A nanobody against ArdA from Listeria grayi

A phenylalanine in a surface loop, the first of an adjacent pair, marks the site on the antirestriction protein ArdA from Listeria grayi where this nanobody is modelled to sit. Every structure here, and every gain, loss or tie, is a computed estimate rather than a measurement.

The target: MVEIKIFVTNLVKHANGIKQGKWFTLPTSYEEIAEEMDLEEQDEYLIQDYEAPFTINEQDSIDHLNYLAELFDEHASSPVIDYIGELVSDGYFGSVEEALESIDDIVIYEGCSNMTDVAYDIVKAGGFFANASELLQRYFNYQSFARDLEIEGNYYVANGMVFDLGI

The starting nanobody: QVQLVESGGGLVQAGGSLRLSCGASGTRRLPIEWGWYRQASGKQRELVASIIIIGIIEYADSVKGRFTISRDNAKNTVYLQMNSLKPEDTAVYYCKASFFYSGTVKDYWGQGTQVTVSS

Predicted structure:
């Protein structure tokens, strides 16, 4: 279960040197946060600390963060969920939202530690050697196949698995 | 759901050219294999051309040198450029995409597009 927590401060009180702030576990409606933080209709808040698998900026929308929290909950059983922050920070997706919305299209090669393992699984499942002699199969260069997969595709090597990220 | 949509078929005079396209929608996954197949009236469906995920291509002997399979992975689309068409190439052309998931392969077929080559 991924928990997203934010430390919210009232900007007016902070600017006046009043030490205050409260942790909220998302999703929590903006209305509830505003009530707890004494935010009037036009008052601003800051997010000054957080616990999340991705970067949260001081002025990020709480409504948008709540939507992301709901997406994390929706995909909580996926092995990909633990890598969302890294996938975004490494540039595989343009945003956390994009990565989360793409999870159902990511193919997971469980039990593969590298691309050579992936190459073996693809060749075996695809039946590419169904009519090839044992001699020819024994000398097949899976490392070369794997290198070509990396050139043609978009893969992420995780711990004990490989993700095919697709387009 | 994965869906394959062919386009580009039609009527053409012998010696002419056509370009078929097939796009996969409903997924961002790349297939491990694309194939073009054709079925003439009263005959069995036959492989015309295939391309596997690492770019290795195979052609039927009857189309070598005249047809070219290609793909655009960014668009999840396969193409068949058909040059020097003959009346014998008249058939319904189907695209096939094979996807790998969790140790198995699942095949999808398009609806087919008619190619008719007149004398």
């Amino acid at each position: 279960m991924v928990e997203i927590k934010i430390f919210v401060t009232n900007l007016v009180k902070h600017a006046n040197g009043i030490k205050q702030g409260k942790w909220f576990t998302l999703p929590t409606s903006y209305e509830e946060i505003a009530e707890e933080m004494d935010l009037e209709e036009q008052d601003e808040y800051l997010i000054q600390d957080y616990e999340a698998p991705f970067t949260i900026n001081e002025q990020d929308s709480i409504d948008h963060l709540n939507y992301l929290a709901e997406l994390f909950d929706e995909h909580a059983s996926s092995p990909v969920i633990d890598y969302i922050g890294e996938l975004v920070s490494d540039g595989y997706f343009g945003s956390v939202e994009e990565a989360l919305e793409s999870i159902d299209d990511i193919v997971i090669y469980e039990g593969c530690s590298n691309m050579t393992d992936v190459a073996y699984d693809i060749v075996k499942a695809g039946g590419f050697f169904a009519n090839a002699s044992e001699l020819l199969q024994r000398y097949f260069n899976y490392q070369s196949f794997a290198r070509d997969l990396e050139i043609e595709g978009n893969y992420y090597v995780a711990n004990g698995m490989v993700f095919d990220l697709g387009i | 759901q994965v869906q394959l949509v062919e386009s580009g078929g039609g009527l053409v005079q012998a010696g002419g050219s056509l370009r078929l396209s097939c796009g996969a929608s409903g997924t961002r996954r790349l297939p491990i294999e694309w194939g073009w197949y054709r079925q003439a009236s009263g005959k069995q469906r036959e492989l015309v051309a295939s391309i596997i995920i690492i770019g290795i291509i195979e052609y039927a002997d009857s189309v070598k040198g005249r047809f070219t399979i290609s793909r655009d992975n960014a668009k999840n689309t396969v193409y068949l450029q058909m040059n020097s068409l003959k009346p014998e190439d008249t058939a319904v052309y189907y695209c096939k995409a094979s996807f790998f998931y969790s140790g198995t392969v699942k095949d999808y077929w398009g609806q087919g597009t008619q190619v008719t080559v007149s004398s």

Numbering runs sequentially along each chain, not by an antibody scheme. That phenylalanine is the target's F128. Every swap is in the nanobody, and each mutant is compared with the template, the best design up to that point.

What does E58->N do in CDR2? Predicted affinity is about the same. The swap trades a negative charge for a shorter, neutral amide, but neither side chain keeps a steady hold on the target, so there is probably little to gain or lose. The starting design remains the template.

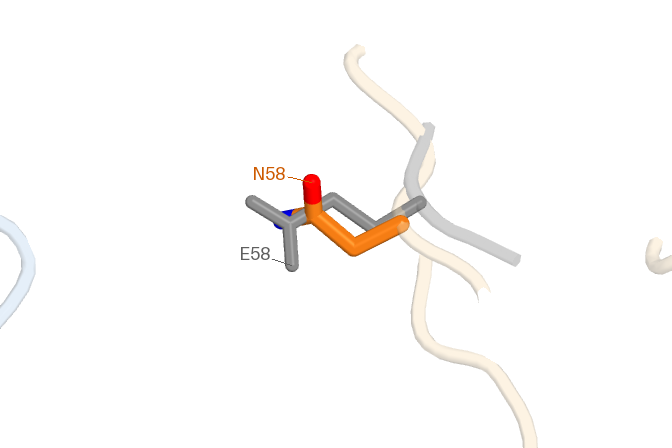
E58->N, with no target residue near enough to draw; in the close-ups the old side chain is gray, the new one orange and target residues blue. These views use one predicted model apiece and draw its polar contacts as dashes; some don't hold up in repeat predictions, and the text doesn't count them.

How does I52->L, also in CDR2, compare? The modelled interface deteriorates sharply. I52 rests against the target's F128, whereas the leucine mutant has no reliable docking arrangement. Leucine is the same size and just as oily, but it branches one carbon farther from the backbone, which may put bulk where there is no room.

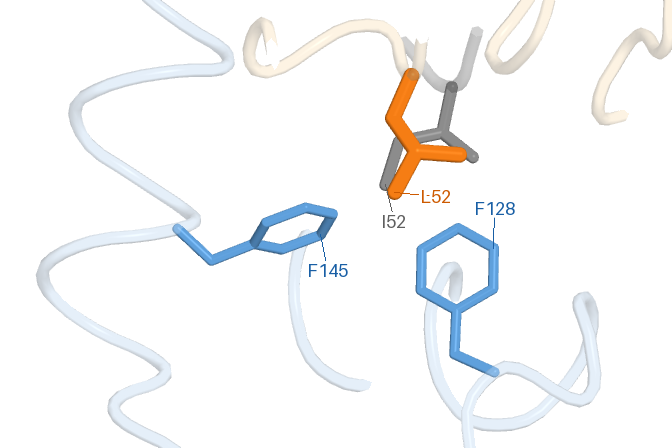
I52->L with the target's F128 and F145.

And I52->Y at the same position? This too is predicted to weaken binding greatly. An aromatic ring could in principle stack against the target's F128, yet the model cannot place this mutant with confidence. Crowding is a plausible cause, as tyrosine is much larger than isoleucine.

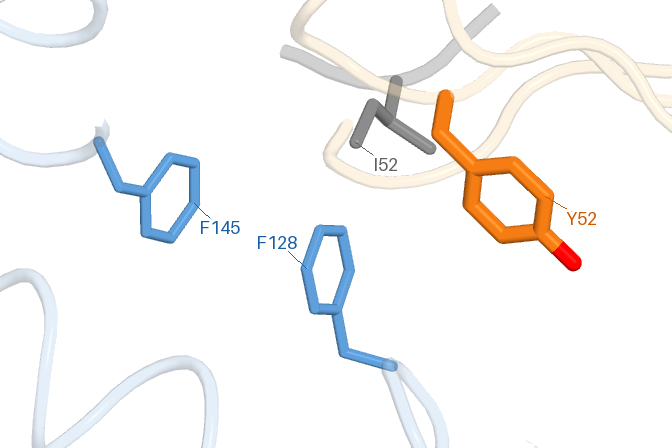
I52->Y with the target's F128 and F145.

What happens next door, with I53->W? Predicted affinity is far lower. I53 lies against L149 on a target helix, one aliphatic side chain meeting another. With tryptophan no dependable complex emerges, perhaps because its broad, rigid rings do not fit that space.

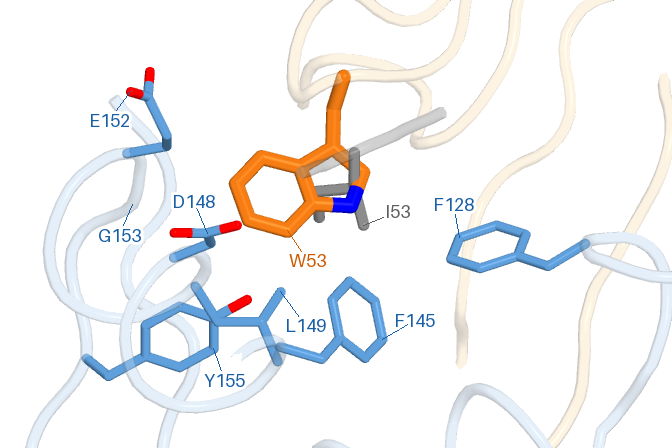
I53->W among the target's F128, F145, D148, L149, E152, G153 and Y155.

What about Y101->M in CDR3? The swap is computed to be neutral. The tyrosine only grazes the target's V107, and the flexible methionine makes no lasting contact. The ring seems to contribute little in this template, which stays as it is.

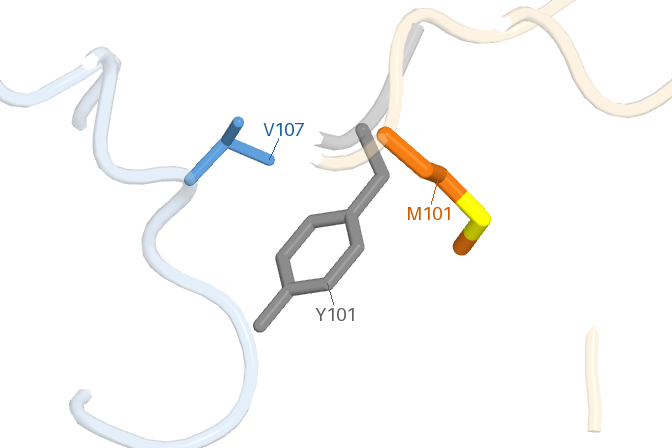
Y101->M with the target's V107.

Back in CDR2, how does I54->L fare? It is computed to be highly unfavorable. I54 nestles against the target's F145, D148 and L149, along one helix, while the leucine mutant finds no convincing position. Since the two side chains are isomers, shape appears to matter here as well as hydrophobicity.

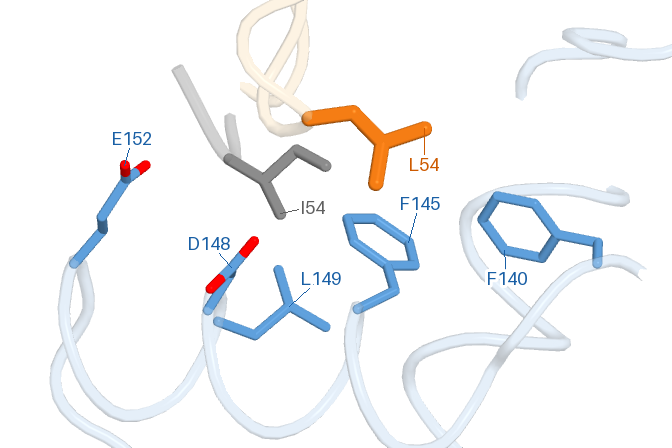
I54->L with the target's F140, F145, D148, L149 and E152.

What does R28->W do in CDR1? It is predicted to diminish binding. R28 lies against the target's D105 and hydrogen bonds to the backbone of I167, the last residue of the target chain. The tryptophan mutant cannot be docked reliably. A long, positive side chain probably suits this acidic corner better than a neutral ring system.

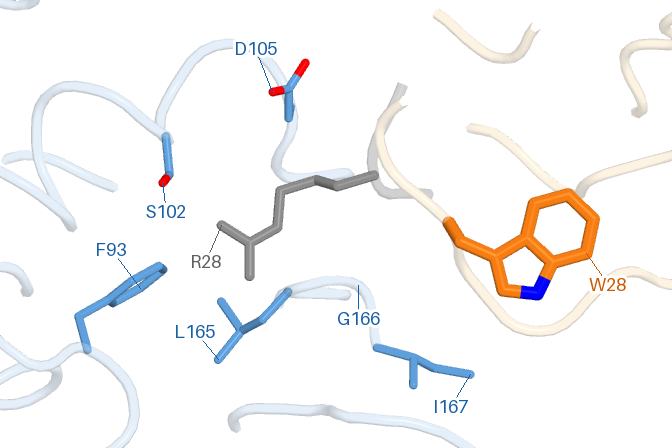
R28->W with the target's F93, S102, D105, L165, G166 and I167.

How does the CDR2 swap I52->P turn out? The modelled interface deteriorates severely. The isoleucine's contact with the target's F128 gives way to a complex too uncertain to read. Proline is compact, but it restricts the backbone and removes an amide hydrogen, so it may distort CDR2. The starting design is still the template.

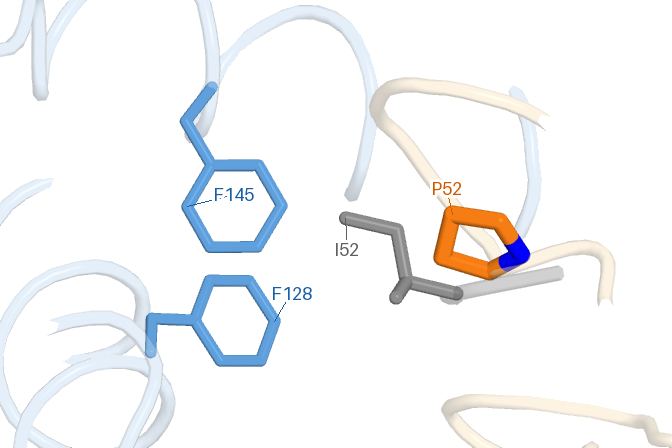
I52->P with the target's F128 and F145.

What follows from V105->Q in CDR3? Predicted affinity is much lower. The nanobody's V105 sits against the target's A125, a close meeting of small nonpolar groups. Glutamine is longer and polar, likely a poor partner for a methyl group, and the mutant has no trustworthy placement.

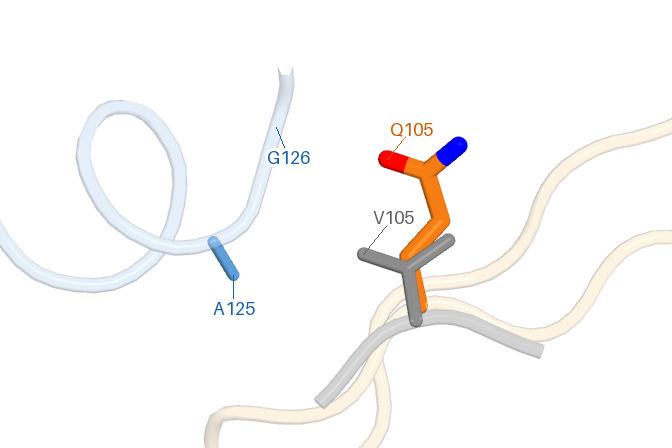
V105->Q with the target's A125 and G126.

And G103->T in the same loop? The modelled interface improves. Glycine and threonine alike only brush the target's A125, so direct contact does not explain the gain. Elsewhere, the nanobody's R29 now lies against the target's D164. Threonine may help by making CDR3 less flexible, though that is an inference. This mutant becomes the template.

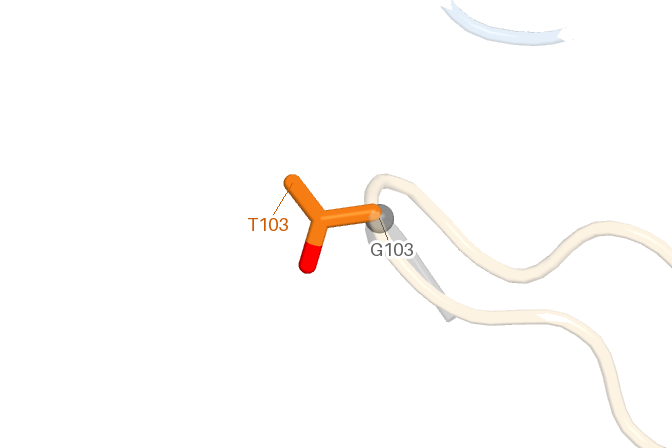
G103->T, with no target residue close enough to appear.

On this template, what does V105->T do in CDR3? It is predicted to weaken binding. Threonine has nearly valine's shape and still meets the target's A125, but brings a hydroxyl to a nonpolar contact. CDR1 changes too: R28 and R29 pick up contacts with the target's D105, while R29 loses its packing and salt bridge with D164. Together with the glutamine result, this suggests that the position prefers a nonpolar side chain, and valine stays.

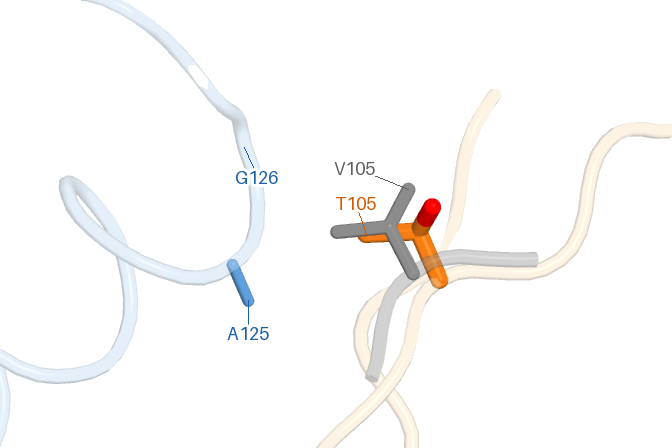
V105->T with the target's A125 and G126.

What comes of I52->A in CDR2? This swap is predicted to boost binding. Alanine still reaches the target's F128, and the nanobody settles into a shifted position. Its R29 gains hydrogen bonds to the backbone of the target's D105 and D164, and R28 now leans on I167 instead of pairing with it backbone to backbone. The nanobody's L30 leaves the target's I167, and its I53 leaves L149.

A lone methyl group may leave room for this new seating, without the bulk of leucine or tyrosine or the backbone constraint of proline. The template now carries G103->T/I52->A.

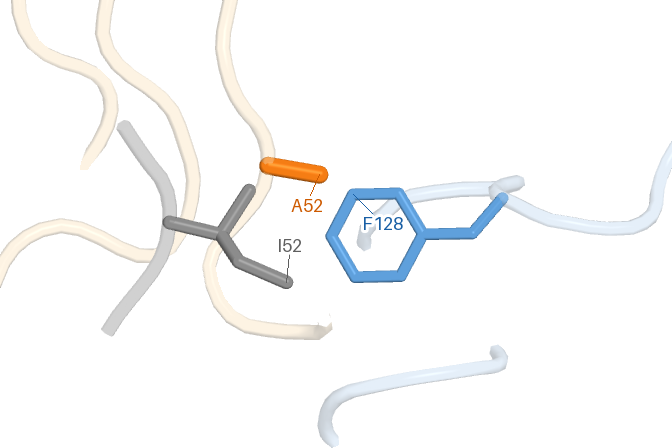
I52->A with the target's F128.

How does P31->V fare in CDR1? Predicted affinity is higher. Neither residue touches the target steadily, but the neighbors gain: the nanobody's L30 meets the target's G153, and its I32 and E33 both meet F128. Releasing the proline's constraint plausibly lets the loop lie closer to the surface. The swap joins the other two in the template.

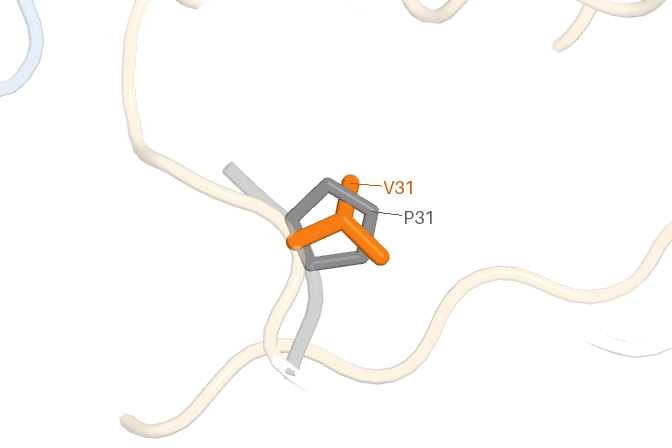
P31->V, with no target residue within drawing range.

What is the effect of E33->R, a charge reversal in CDR1? The modelled interface is essentially unchanged in quality. Arginine lies against the target's F128 as glutamate does and adds a hydrogen bond to the backbone of G126, but the nanobody's I32 loses touch with F128. The gain and loss may cancel, and the template keeps E33.

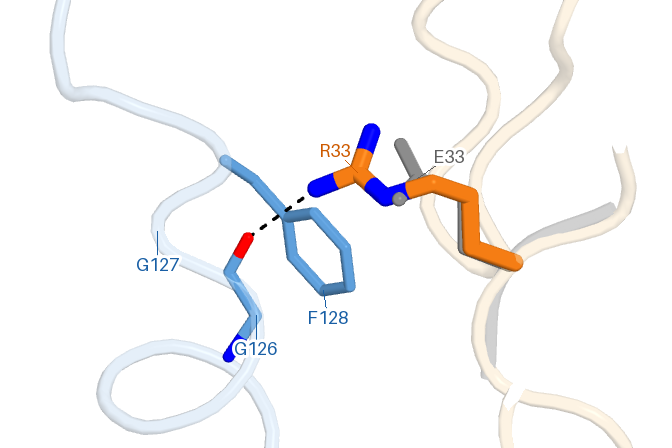
E33->R with the target's G126, G127 and F128.

What does S102->V bring to CDR3? It is computed to be unfavorable. The nanobody's serine hydrogen bonds to the backbone of the target's I108 and rests on Y109. Valine only skims V107, I108 and Y109, and the hydrogen bond is gone. A small polar residue seems better suited to this target strand than a branched, oily one, so serine stays.

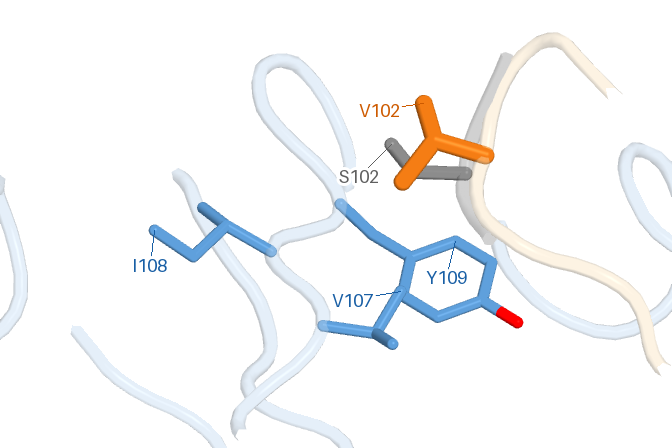
S102->V with the target's V107, I108 and Y109.

Returning to CDR1, how does R28->M compare? Predicted affinity is far lower. In this template R28 forms a backbone-to-backbone hydrogen bond with the target's G166 and lies along I167, whereas methionine hardly reaches either. The nanobody's L30 moves from the target's E152 and G153 to I122 and L149, and its I32 loses I122. Methionine, like tryptophan, lacks arginine's charge, which may help hold the loop near the target's acidic chain end. R28 is kept.

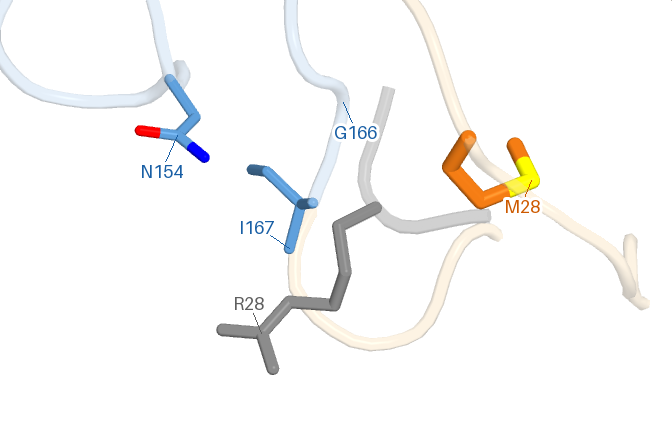
R28->M with the target's N154, G166 and I167.

What happens with I54->A in CDR2? It is predicted to diminish binding drastically. In this template I54 is tucked among the target's F128, F129, F140 and F145, and the alanine mutant yields no credible complex. A methyl group probably leaves this aromatic cluster unfilled. Since leucine also fares badly on the starting design, both the size and the shape of isoleucine appear to count.

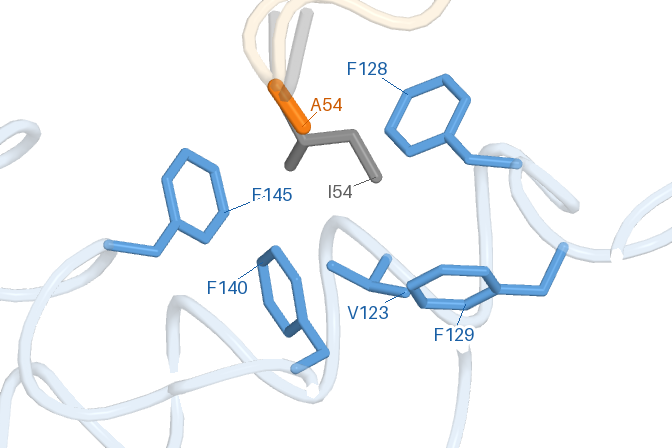
I54->A, laid onto the template's pose, with the target's V123, F128, F129, F140 and F145.

And I32->L in CDR1? Predicted affinity holds roughly level. Isoleucine touches the target's I122 and F128, while leucine keeps F128 and trades I122 for G126. The nanobody's E33, I56 and V105 lose their contacts with the target's F128, F129 and A125, respectively, so the contacts do not readily explain the tie. The template keeps isoleucine.

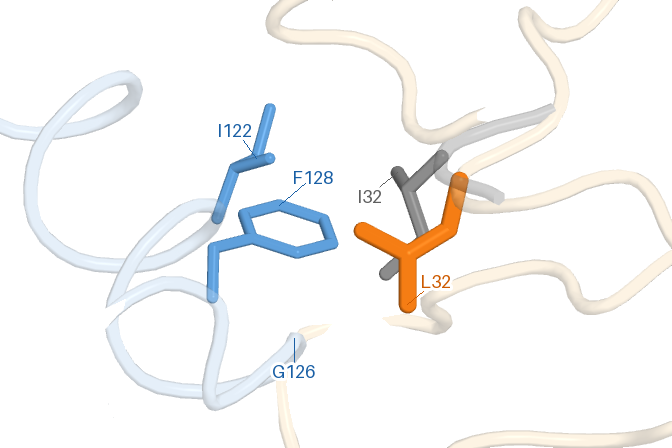
I32->L with the target's I122, G126 and F128.

The best design overall is P31->V/I52->A/G103->T. Its interface is modelled with confidence, and its predicted affinity is far higher than that of the starting nanobody.

Its sequence: QVQLVESGGGLVQAGGSLRLSCGASGTRRLVIEWGWYRQASGKQRELVASIAIIGIIEYADSVKGRFTISRDNAKNTVYLQMNSLKPEDTAVYYCKASFFYSTTVKDYWGQGTQVTVSS

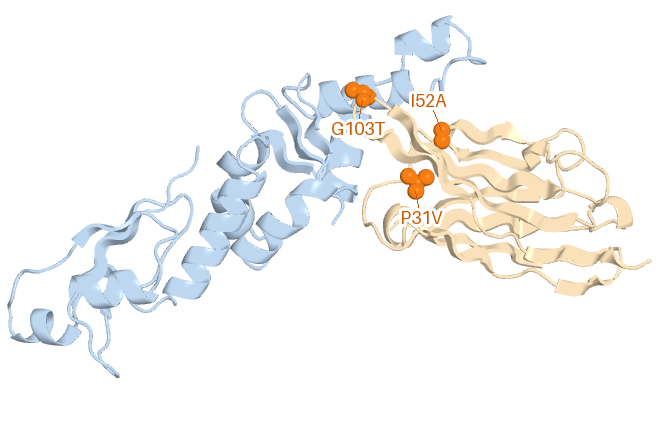
The whole final complex, with the target pale blue, the nanobody pale orange and the side chains that differ from the start as orange spheres.

What, then, does this target want from a binder? The predictions favor a hydrophobic center built around the target's F128, which the nanobody's I32, E33, A52, I53, I54 and I56 all touch. Position 54 needs isoleucine to fill the phenylalanine cluster, position 52 does best with alanine, and position 53 prefers isoleucine to tryptophan.

On one flank, the predictions favor arginine at nanobody position 28, by the target's chain end, with the unvaried R29 forming a salt bridge to the target's D164. On the other, they favor serine at position 102 to bond with the target's I108 backbone and valine at 105 against its A125. The nanobody's F100, also unvaried, covers the target's Y109, D121, I122 and A125. Valine at nanobody position 31 and threonine at 103 are predicted to help with little or no direct contact, while positions 32, 33, 58 and 101 tolerate the one swap tried at each.

The predictions argue against extra bulk at nanobody positions 52 and 53, leucine or proline at 52, a reshaped or shortened side chain at 54, polar groups at 105, and hydrophobic replacements for the arginine at 28 or the serine at 102.